Designing a minibinder for a Marinomonas VasI/EvfG family protein

The target is a VasI/EvfG family protein from the type VI secretion system of Marinomonas.

Target sequence, possibly a single domain: MNFRCVIISLWFITGAAWGASNCESESSNQAFNACLIKSLTADFLSPKVDNGRWVYSLHPKKEEQERSTFIATLLSSSKIHYLDNPVAMTVRCDNKKTELEIHWDGVVIQEGKVNITYHFDDALPQPAKWPLSLAQQSVYVSNPGDFIQTLATKRTFRVQISSQDAPTVSATFYLKGLSNLLPHMQGICF

The site spans a largely hydrophobic helical stretch, a face of β-strands and nearby loops bearing charged residues. The binder has 64 residues, including five strands.

Starting binder: MSISISTEGNSFTLTFHFKARGLDYSFSVKMTPDEDDDDGSVDVDFRLENSLGEVEKEKHKVTN

Folding the sequences together gives this model.
């Protein structure tokens, strides 16, 4: 199991930790499961803010030894043209350890053979040298804390991956709502 | 607990794996942009399944 999978596993839900304590009194598994999904969905979507198309979860610390966590995902408005798949941008934060991942499902990003460029709004494209995931379908944005704060000041974020050996792919993200999520990220991501 | 990520069509799914009451659970969050709505909404489908095959589902819409 790689380092990132273990970290993610440690800060995400056990039933008891995610407010499932209100569900442990249920006498049957069916009643427990019905209680649990309602608790998980409410916690996952709360608190309510104008978050655009971002789907997020904030898990506040409930015990002294627990840590507050934050996750948010935004799908691209564009699709990978030959796969008809959206691209996903995910923020993960735990104890000021922050990741910003751009996942290109169904695309293999060959290390050393691709050029990554991006731009905000109408600005000129900039090159990037972002590390790849082990499965080579994702890139991890460098300096993710600073990058997320920059994203929150912009309306659009466009990313392109080009290669001589594979079709060029691109993604457009409409960032509306990210600025309203920043207060939830303070002390967890930064 | 572990997280897996998958894409199918225009949907993106996060799946959380954990244990409760001696059973293995998966809780998934499937996000689908609603291309027919002008407000930029996303349909969110929640699914909880355990190692006995018991399933719970909830549907929500997240709007701009």
């Amino acid at each position: 199991m790689n380092f990132r999978c273990v970290i993610i596993s440690l800060w995400f839900i056990t039933g008891a930790a995610w407010g499932a304590s209100n569900c442990e009194s249920e006498s049957s598994n069916q009643a427990f499961n019905a209680c649990l999904i309602k608790s998980l969905t409410a916690d996952f979507l709360s608190p309510k803010v104008d978050n655009g198309r971002w789907v997020y979860s904030l898990h506040p610390k409930k015990e002294e030894q627990e840590r507050s966590t934050f996750i948010a995902t935004l799908l691209s408005s564009s699709k990978i043209h030959y796969l008809d798949n959206p691209v996903a941008m995910t923020v993960r934060c735990d104890n000021k350890k922050t990741e910003l991942e751009i996942h290109w499902d169904g695309v293999v990003i060959q290390e050393g053979k691709v050029n990554i460029t991006y731009h905000f709004d109408d600005a000129l494209p900039q090159p990037a040298k972002w590390p790849l995931s082990l499965a080579q379908q994702s890139v991890y944005v460098s300096n993710p804390g600073d990058f997320i704060q920059t994203l929150a000041t912009k309306r659009t974020f466009r990313v392109q991956i080009s290669s001589q050996d594979a079709p060029t792919v691109s993604a457009t993200f409409y960032l509306k709502g990210l600025s309203n999520l920043l207060p939830h990220m303070q002390g967890i991501c930064f | 607990m572990s997280i897996s990520i998958s894409t199918e069509g225009n949907s993106f799914t996060l799946t959380f794996h954990f244990k409760a009451r001696g059973l293995d659970y998966s809780f998934s969050v499937k996000m689908t942009p609603d291309e027919d709505d002008d407000d930029g909404s996303v349909d969110v489908d929640f699914r909880l399944e355990n190692s006995l095959g018991e399933v719970e589902k909830e549907k929500h819409k997240v709007t701009n």

All structures here are computed, and all outcomes come from a predicted score for the interface rather than from measurement. Each mutant is made from and compared with the reference, the best design so far, which is initially the starting binder.

Mutant 1. Binder V44, in strand 4, grazes target V55. What does V44I do? Result: The ranking is about the same, and the reference stays. Isoleucine grazes target L45 instead, apparently trading one marginal contact for another.

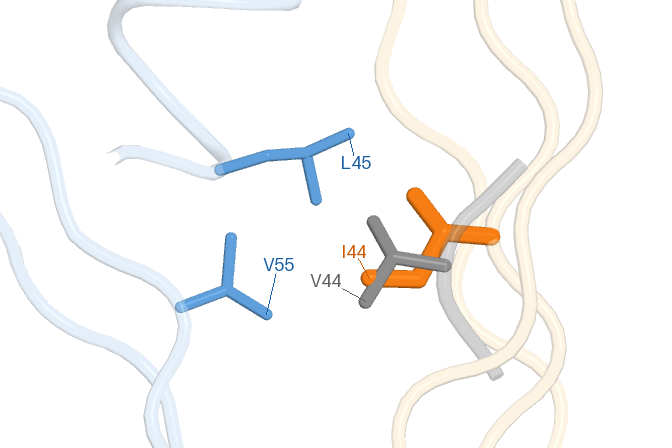
V44I beside target L45 and V55, with the old side chain gray, the new one orange and target residues blue. Throughout, dashed lines are the polar contacts of just the one model drawn; some don't hold up in repeat predictions, and the text doesn't count them.

Mutant 2. Binder S2, in strand 1, has no stable target contact. How does S2T fare? Result: Predicted affinity is essentially unchanged, and the mutation is not kept. Threonine also finds no steady partner, so its extra methyl probably adds little.

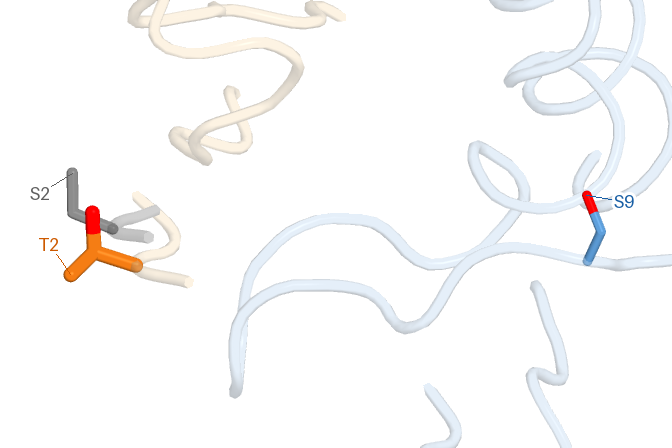
S2T shown with target S9.

Mutant 3. The binder's terminal M1 rests against target F12 and I13. What follows from M1D? Result: The mutant is level with the reference and is set aside. Aspartate gives up both contacts, suggesting that this hydrophobic packing contributes little.

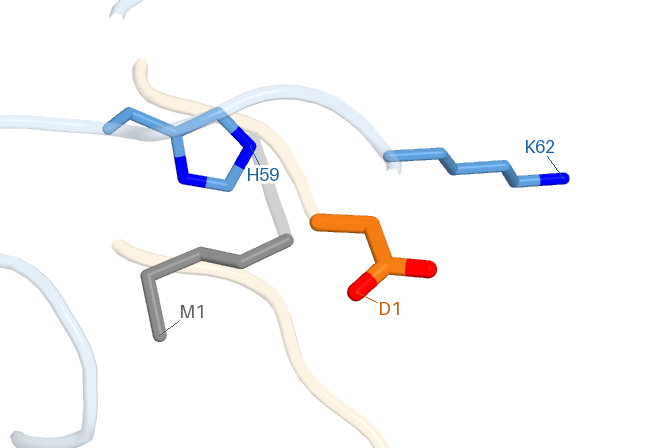
M1D with target H59 and K62, the old binder overlaid on the new pose.

Mutant 4. Binder T7, in strand 1, lies against target D105, while binder V44 and K57 (strand 5) brush target V55 and I37, respectively. Where does T7S+V44I+K57I rank? Result: It ranks alongside the reference, which stays. Serine remains against target D105 and hydrogen-bonds to it, and both isoleucines keep the earlier light contacts. The added bond brings no evident benefit in this combination.

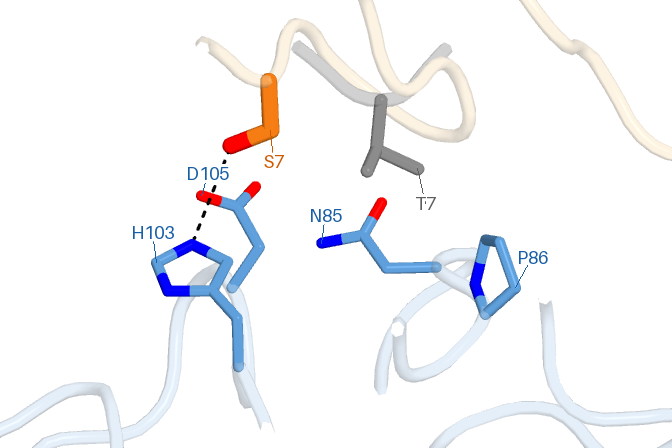
T7S among target N85, P86, H103 and D105.

Mutant 5. Binder F12, in strand 2, covers target T73, L75 and A88. Binder V42, in strand 4, meets target R53, and the binder's terminal N64 meets target K176. What does F12L+V42L+N64Q do? Result: There is no clear predicted change, and nothing is kept. Binder L12 exchanges target A88 for F3, binder L42 only skims target R53, and binder Q64 skims target G52. Binder L14 gains contact with target V55, so gains and losses may cancel.

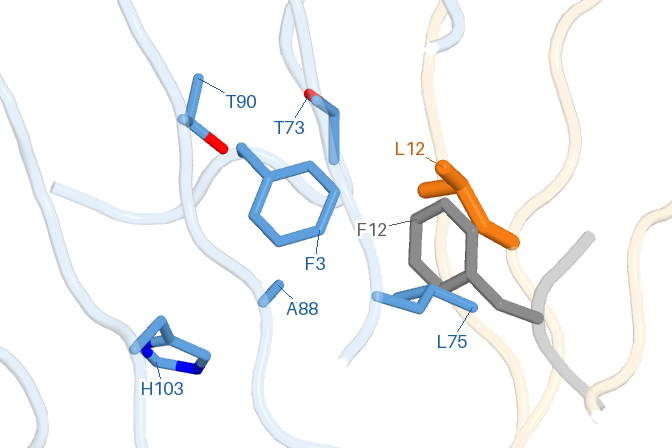
F12L with target F3, T73, L75 and A88.

Mutant 6. Binder F16, in strand 2, sits against target F44. What happens when F16Y adds a hydroxyl? Result: The two are comparable by the score, so phenylalanine stays. Tyrosine has no steady contact, binder T7 leaves target D105, and the backbone of binder G40 loses its hydrogen bond to target R53. These losses leave the unchanged ranking unexplained.

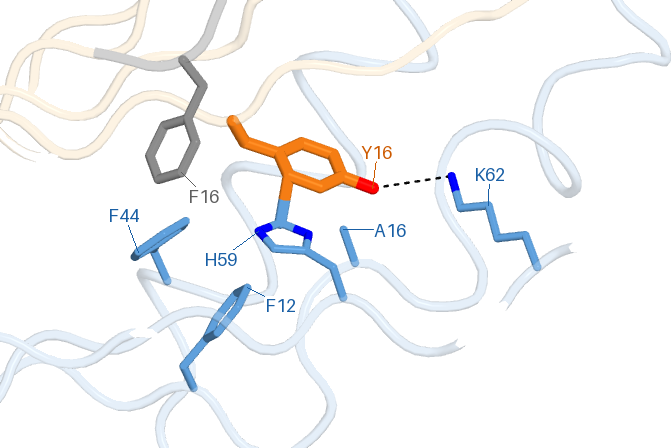
F16Y with target F12, A16, F44, H59 and K62.

Mutant 7. Binder L14, in strand 2, lightly contacts target I71 and T73. How does L14F compare? Result: Predicted affinity holds steady, and leucine is retained. The ring settles against target V55 and T73, while binder T7 loses target D105. There seems to be room for more bulk, but no net reward.

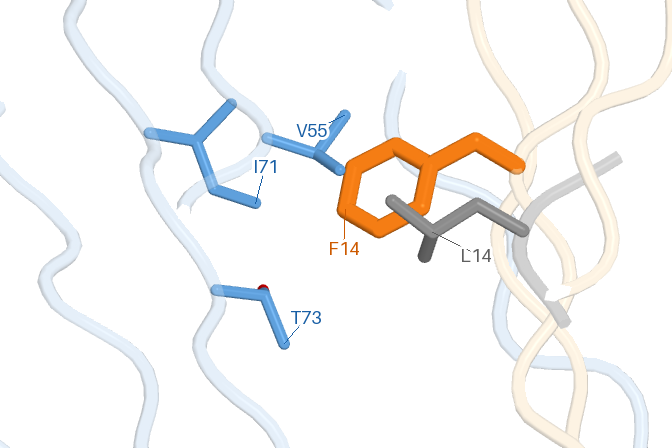
L14F beside target V55, I71 and T73.

Mutant 8. Binder I5, in strand 1, just reaches target R92. What is the effect of I5P? Result: The mutant ranks far higher and becomes the reference. Proline lies against target H103. Although proline often disrupts strands, here its ring may fit against the histidine while holding the backbone in a useful shape.

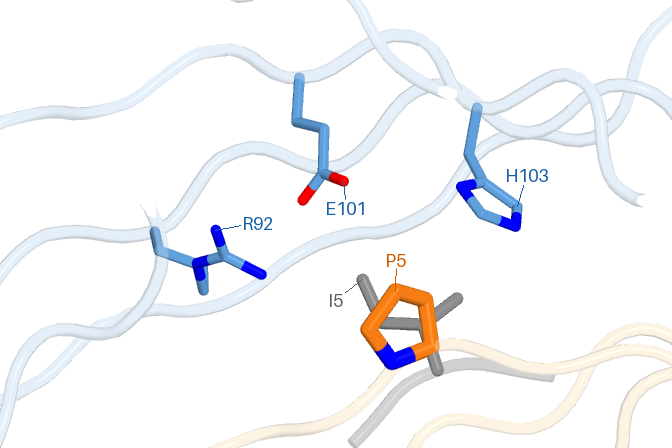
I5P with target R92, E101 and H103.

Mutant 9. Binder V44 still grazes target V55. What does V44I do with the proline in place? Result: Predicted affinity falls sharply, and the mutant is dropped. Isoleucine presses against target V55 and binder I3 gains target I71, but binder P5 loses target H103. That loss may explain why a previously neutral mutation is costly in this background.

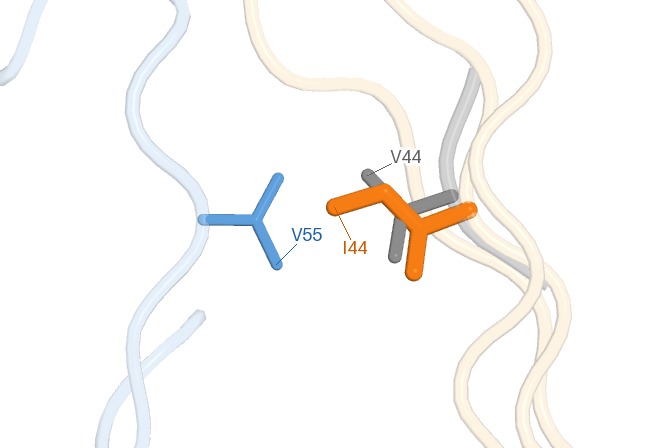
V44I beside target V55.

Mutant 10. Binder loop residue N10 brushes target D84 and P86, and binder S11, in strand 2, also brushes that proline. Binder F16 now contacts target W18, F44 and I71. How does N10I+S11Y+F16S fare? Result: It is expected to be a much weaker binder and is discarded. Binder I10 and Y11 lack steady partners, and binder S16 only skims target L10 and W11. The pose shifts, separating binder P5 from target H103 and binder T7 from target D105. Removing the aromatic ring is a plausible cause, but is not isolated here.

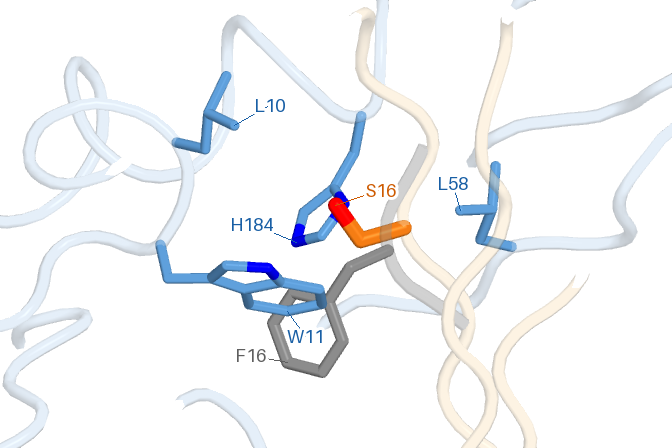
F16S with target L10, W11, L58 and H184, the old binder overlaid on the new pose.

Mutant 11. Binder S11 makes only glancing contact with target P86. What does S11R do alone? Result: It ranks lower, so serine stays. Arginine finds no stable partner. Binder I3 gains target I71, but binder P5 and V42 lose target H103 and R53, respectively, suggesting an indirect cost.

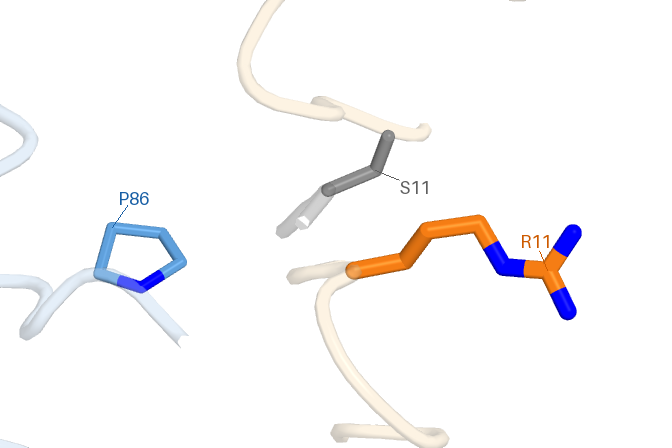
S11R near target P86.

Mutant 12. Binder A20 (strand 2) and R21 (loop) both contact target F32. The arginine also forms a salt bridge with target E24 and hydrogen-bonds to the backbone of target E24 and E26. Binder E56, in strand 5, lies along target N33, A34 and I37. What follows from A20F+R21Y+E56W? Result: The predicted loss is large, and the reference stands. The binder cannot be placed reliably, so its new contacts are unknown. Crowding by the rings or loss of the salt bridge could be responsible.

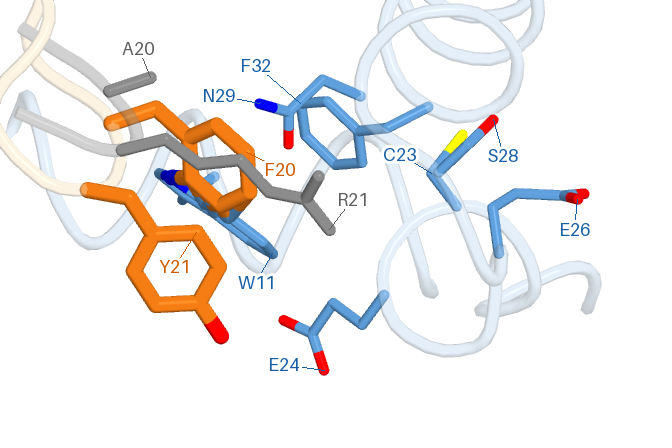
R21Y and A20F with target residues including E24, E26 and F32.

Mutant 13. Binder S2 and V44 graze target I8 and V55, respectively. Binder E58, in strand 5, rests on target I37 and T41, hydrogen-bonding to the latter. Where does S2T+V44I+E58A rank? Result: It is superior by the score, and all three mutations enter the reference. Binder T2 fits against target L10 and binder I44 against target V55. Alanine only skims the glutamate's former partners, and binder F46 loses target L45. Unlike in mutant 9, binder P5 keeps target H103, perhaps letting the added packing pay off, though no single mutation can be credited.

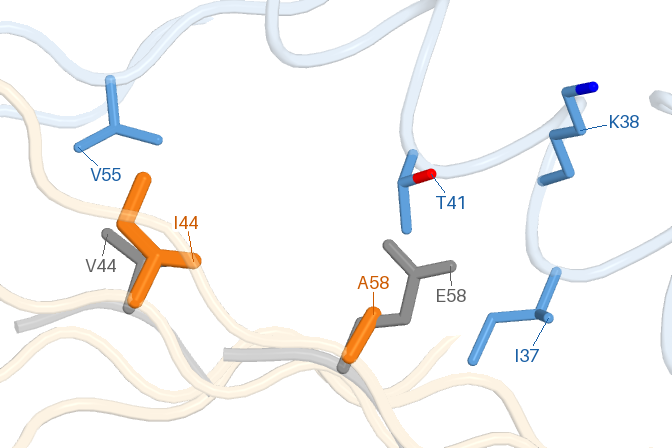
E58A and V44I with target I37, K38, T41 and V55.

Mutant 14. Binder S4, in strand 1, has no regular target partner. What does S4E do? Result: The mutant ranks far lower and is not kept. Glutamate also lacks a partner, and binder G40 loses its backbone hydrogen bond to target R53. The contacts do not readily explain so large a drop.

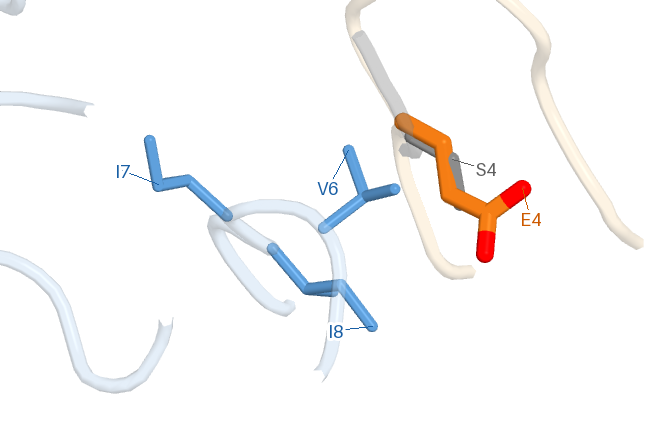
S4E with target V6, I7 and I8.

Mutant 15. Binder F16 spans target W18, F44 and I71. How does F16V compare? Result: Predicted affinity falls steeply, so phenylalanine stays. Valine keeps only target W18, and binder P5, T7 and I44 lose their respective links to target H103, N85 and V55. Binder I3 and L14 gain target I71 and V55, while binder E35 approaches the like-charged target D84. Valine is probably too short to span this patch.

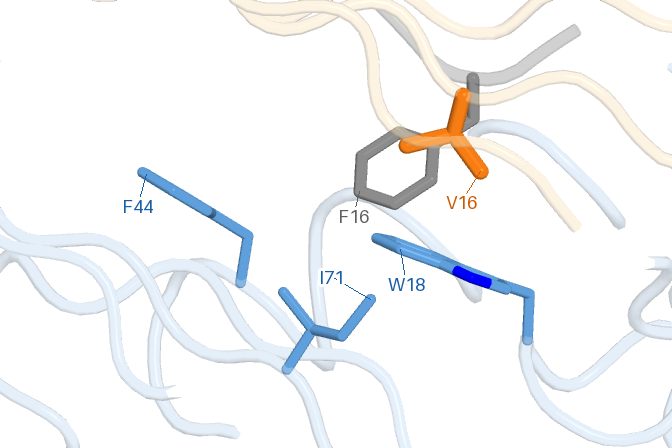
F16V among target W18, F44 and I71.

Mutant 16. Binder F16 occupies that same patch, and binder M31, in strand 3, contacts target V55 and T73. Binder V62, in strand 5, brushes target N51, G52, W54 and V55. What does F16L+M31Q+V62I do? Result: It is far inferior by the score and is discarded. The new residues make only faint contacts: binder L16 with target W11, binder Q31 with target V6 and F44, and binder I62 with target L45. The pose shifts, breaking binder P5's contact with target H103 and binder T7's hydrogen bonds to target N85 and D105, despite some new packing elsewhere. Losing the ring and making position 31 polar may both contribute.

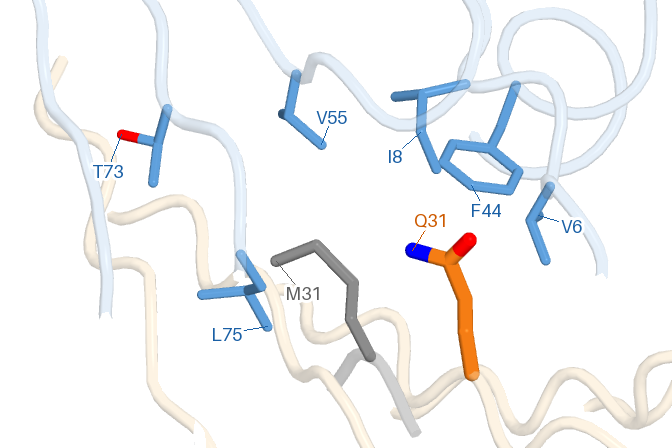
M31Q with target V6, F44, V55, T73 and L75.

Mutant 17. Binder L14 lightly contacts target I71, T73, T90 and R92. What happens with L14A? Result: A large predicted loss leaves the reference in place. Alanine has no steady contact, and binder P5, F16 and F27 lose target H103, I71 and W18, respectively. Since phenylalanine is tolerated in mutant 7, hydrophobic bulk here probably supports the surrounding interface.

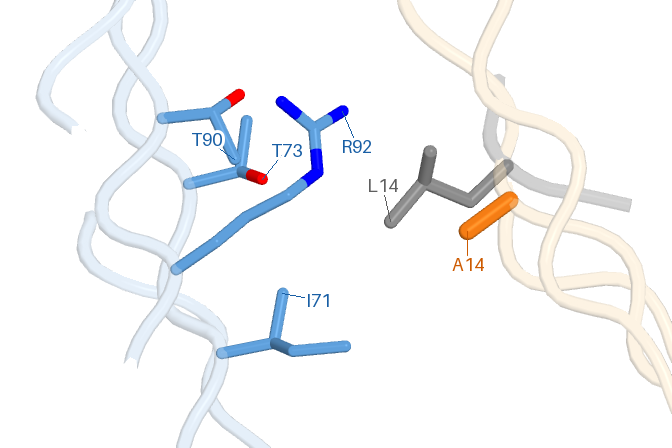
L14A with target I71, T73, T90 and R92.

Mutant 18. Binder D38, in an acidic loop, has no lasting target contact. How does D38P fare? Result: Predicted affinity rises, and the mutant becomes the reference. Proline rests against target Y174 and accepts a backbone hydrogen bond from target R53. Binder A58 and V62 also close onto target I37 and L45, respectively. Proline may stiffen the loop in a shape that presents its carbonyls to the arginine.

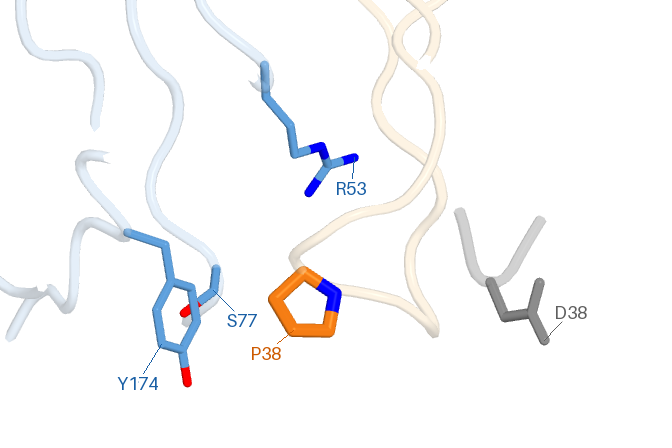
D38P with target R53, S77 and Y174, the old binder overlaid on the new pose.

The best design overall carries S2T+I5P+D38P+V44I+E58A. It ranks far higher than the start, and its interface is predicted with confidence.

Final binder: MTISPSTEGNSFTLTFHFKARGLDYSFSVKMTPDEDDPDGSVDIDFRLENSLGEVEKAKHKVTN

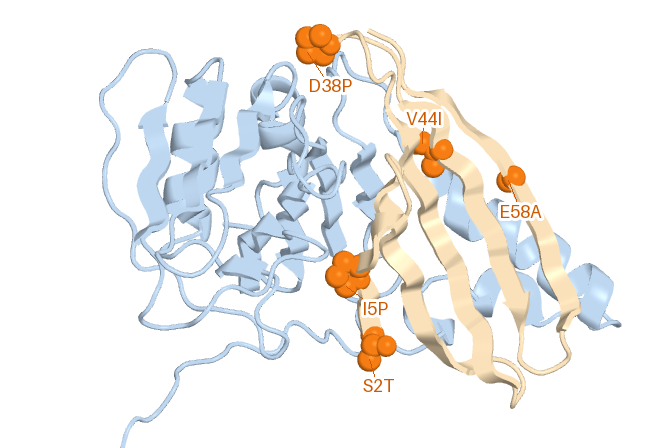
The final complex, with the target pale blue, the binder pale orange and side chains that differ from the start as orange spheres.

The predictions favor a broad hydrophobic binder face, with an aromatic ring at position 16 against target W18 and I71, supported by a leucine-sized or larger residue at binder position 14. Binder F18, Y25, F27, F46 and L48 cover the target's helical stretch, although their alternatives are untested. Binder F12 and M31 cover the target's strands, and binder R21 pairs with target E24, but these are varied only in combinations.

The clearest predicted gains come from proline at binder position 5, against target H103, and at position 38, where the binder's loop backbone engages target R53. Isoleucine at binder position 44 is favored only together with S2T and E58A. The predictions argue against shrinking binder positions 14 or 16, introducing glutamate at 4 or arginine at 11, and placing large rings at 20, 21 and 56 together. They also favor preserving the contact between binder P5 and target H103, which disappears in many of the lower-ranked mutants even though their mutations lie elsewhere.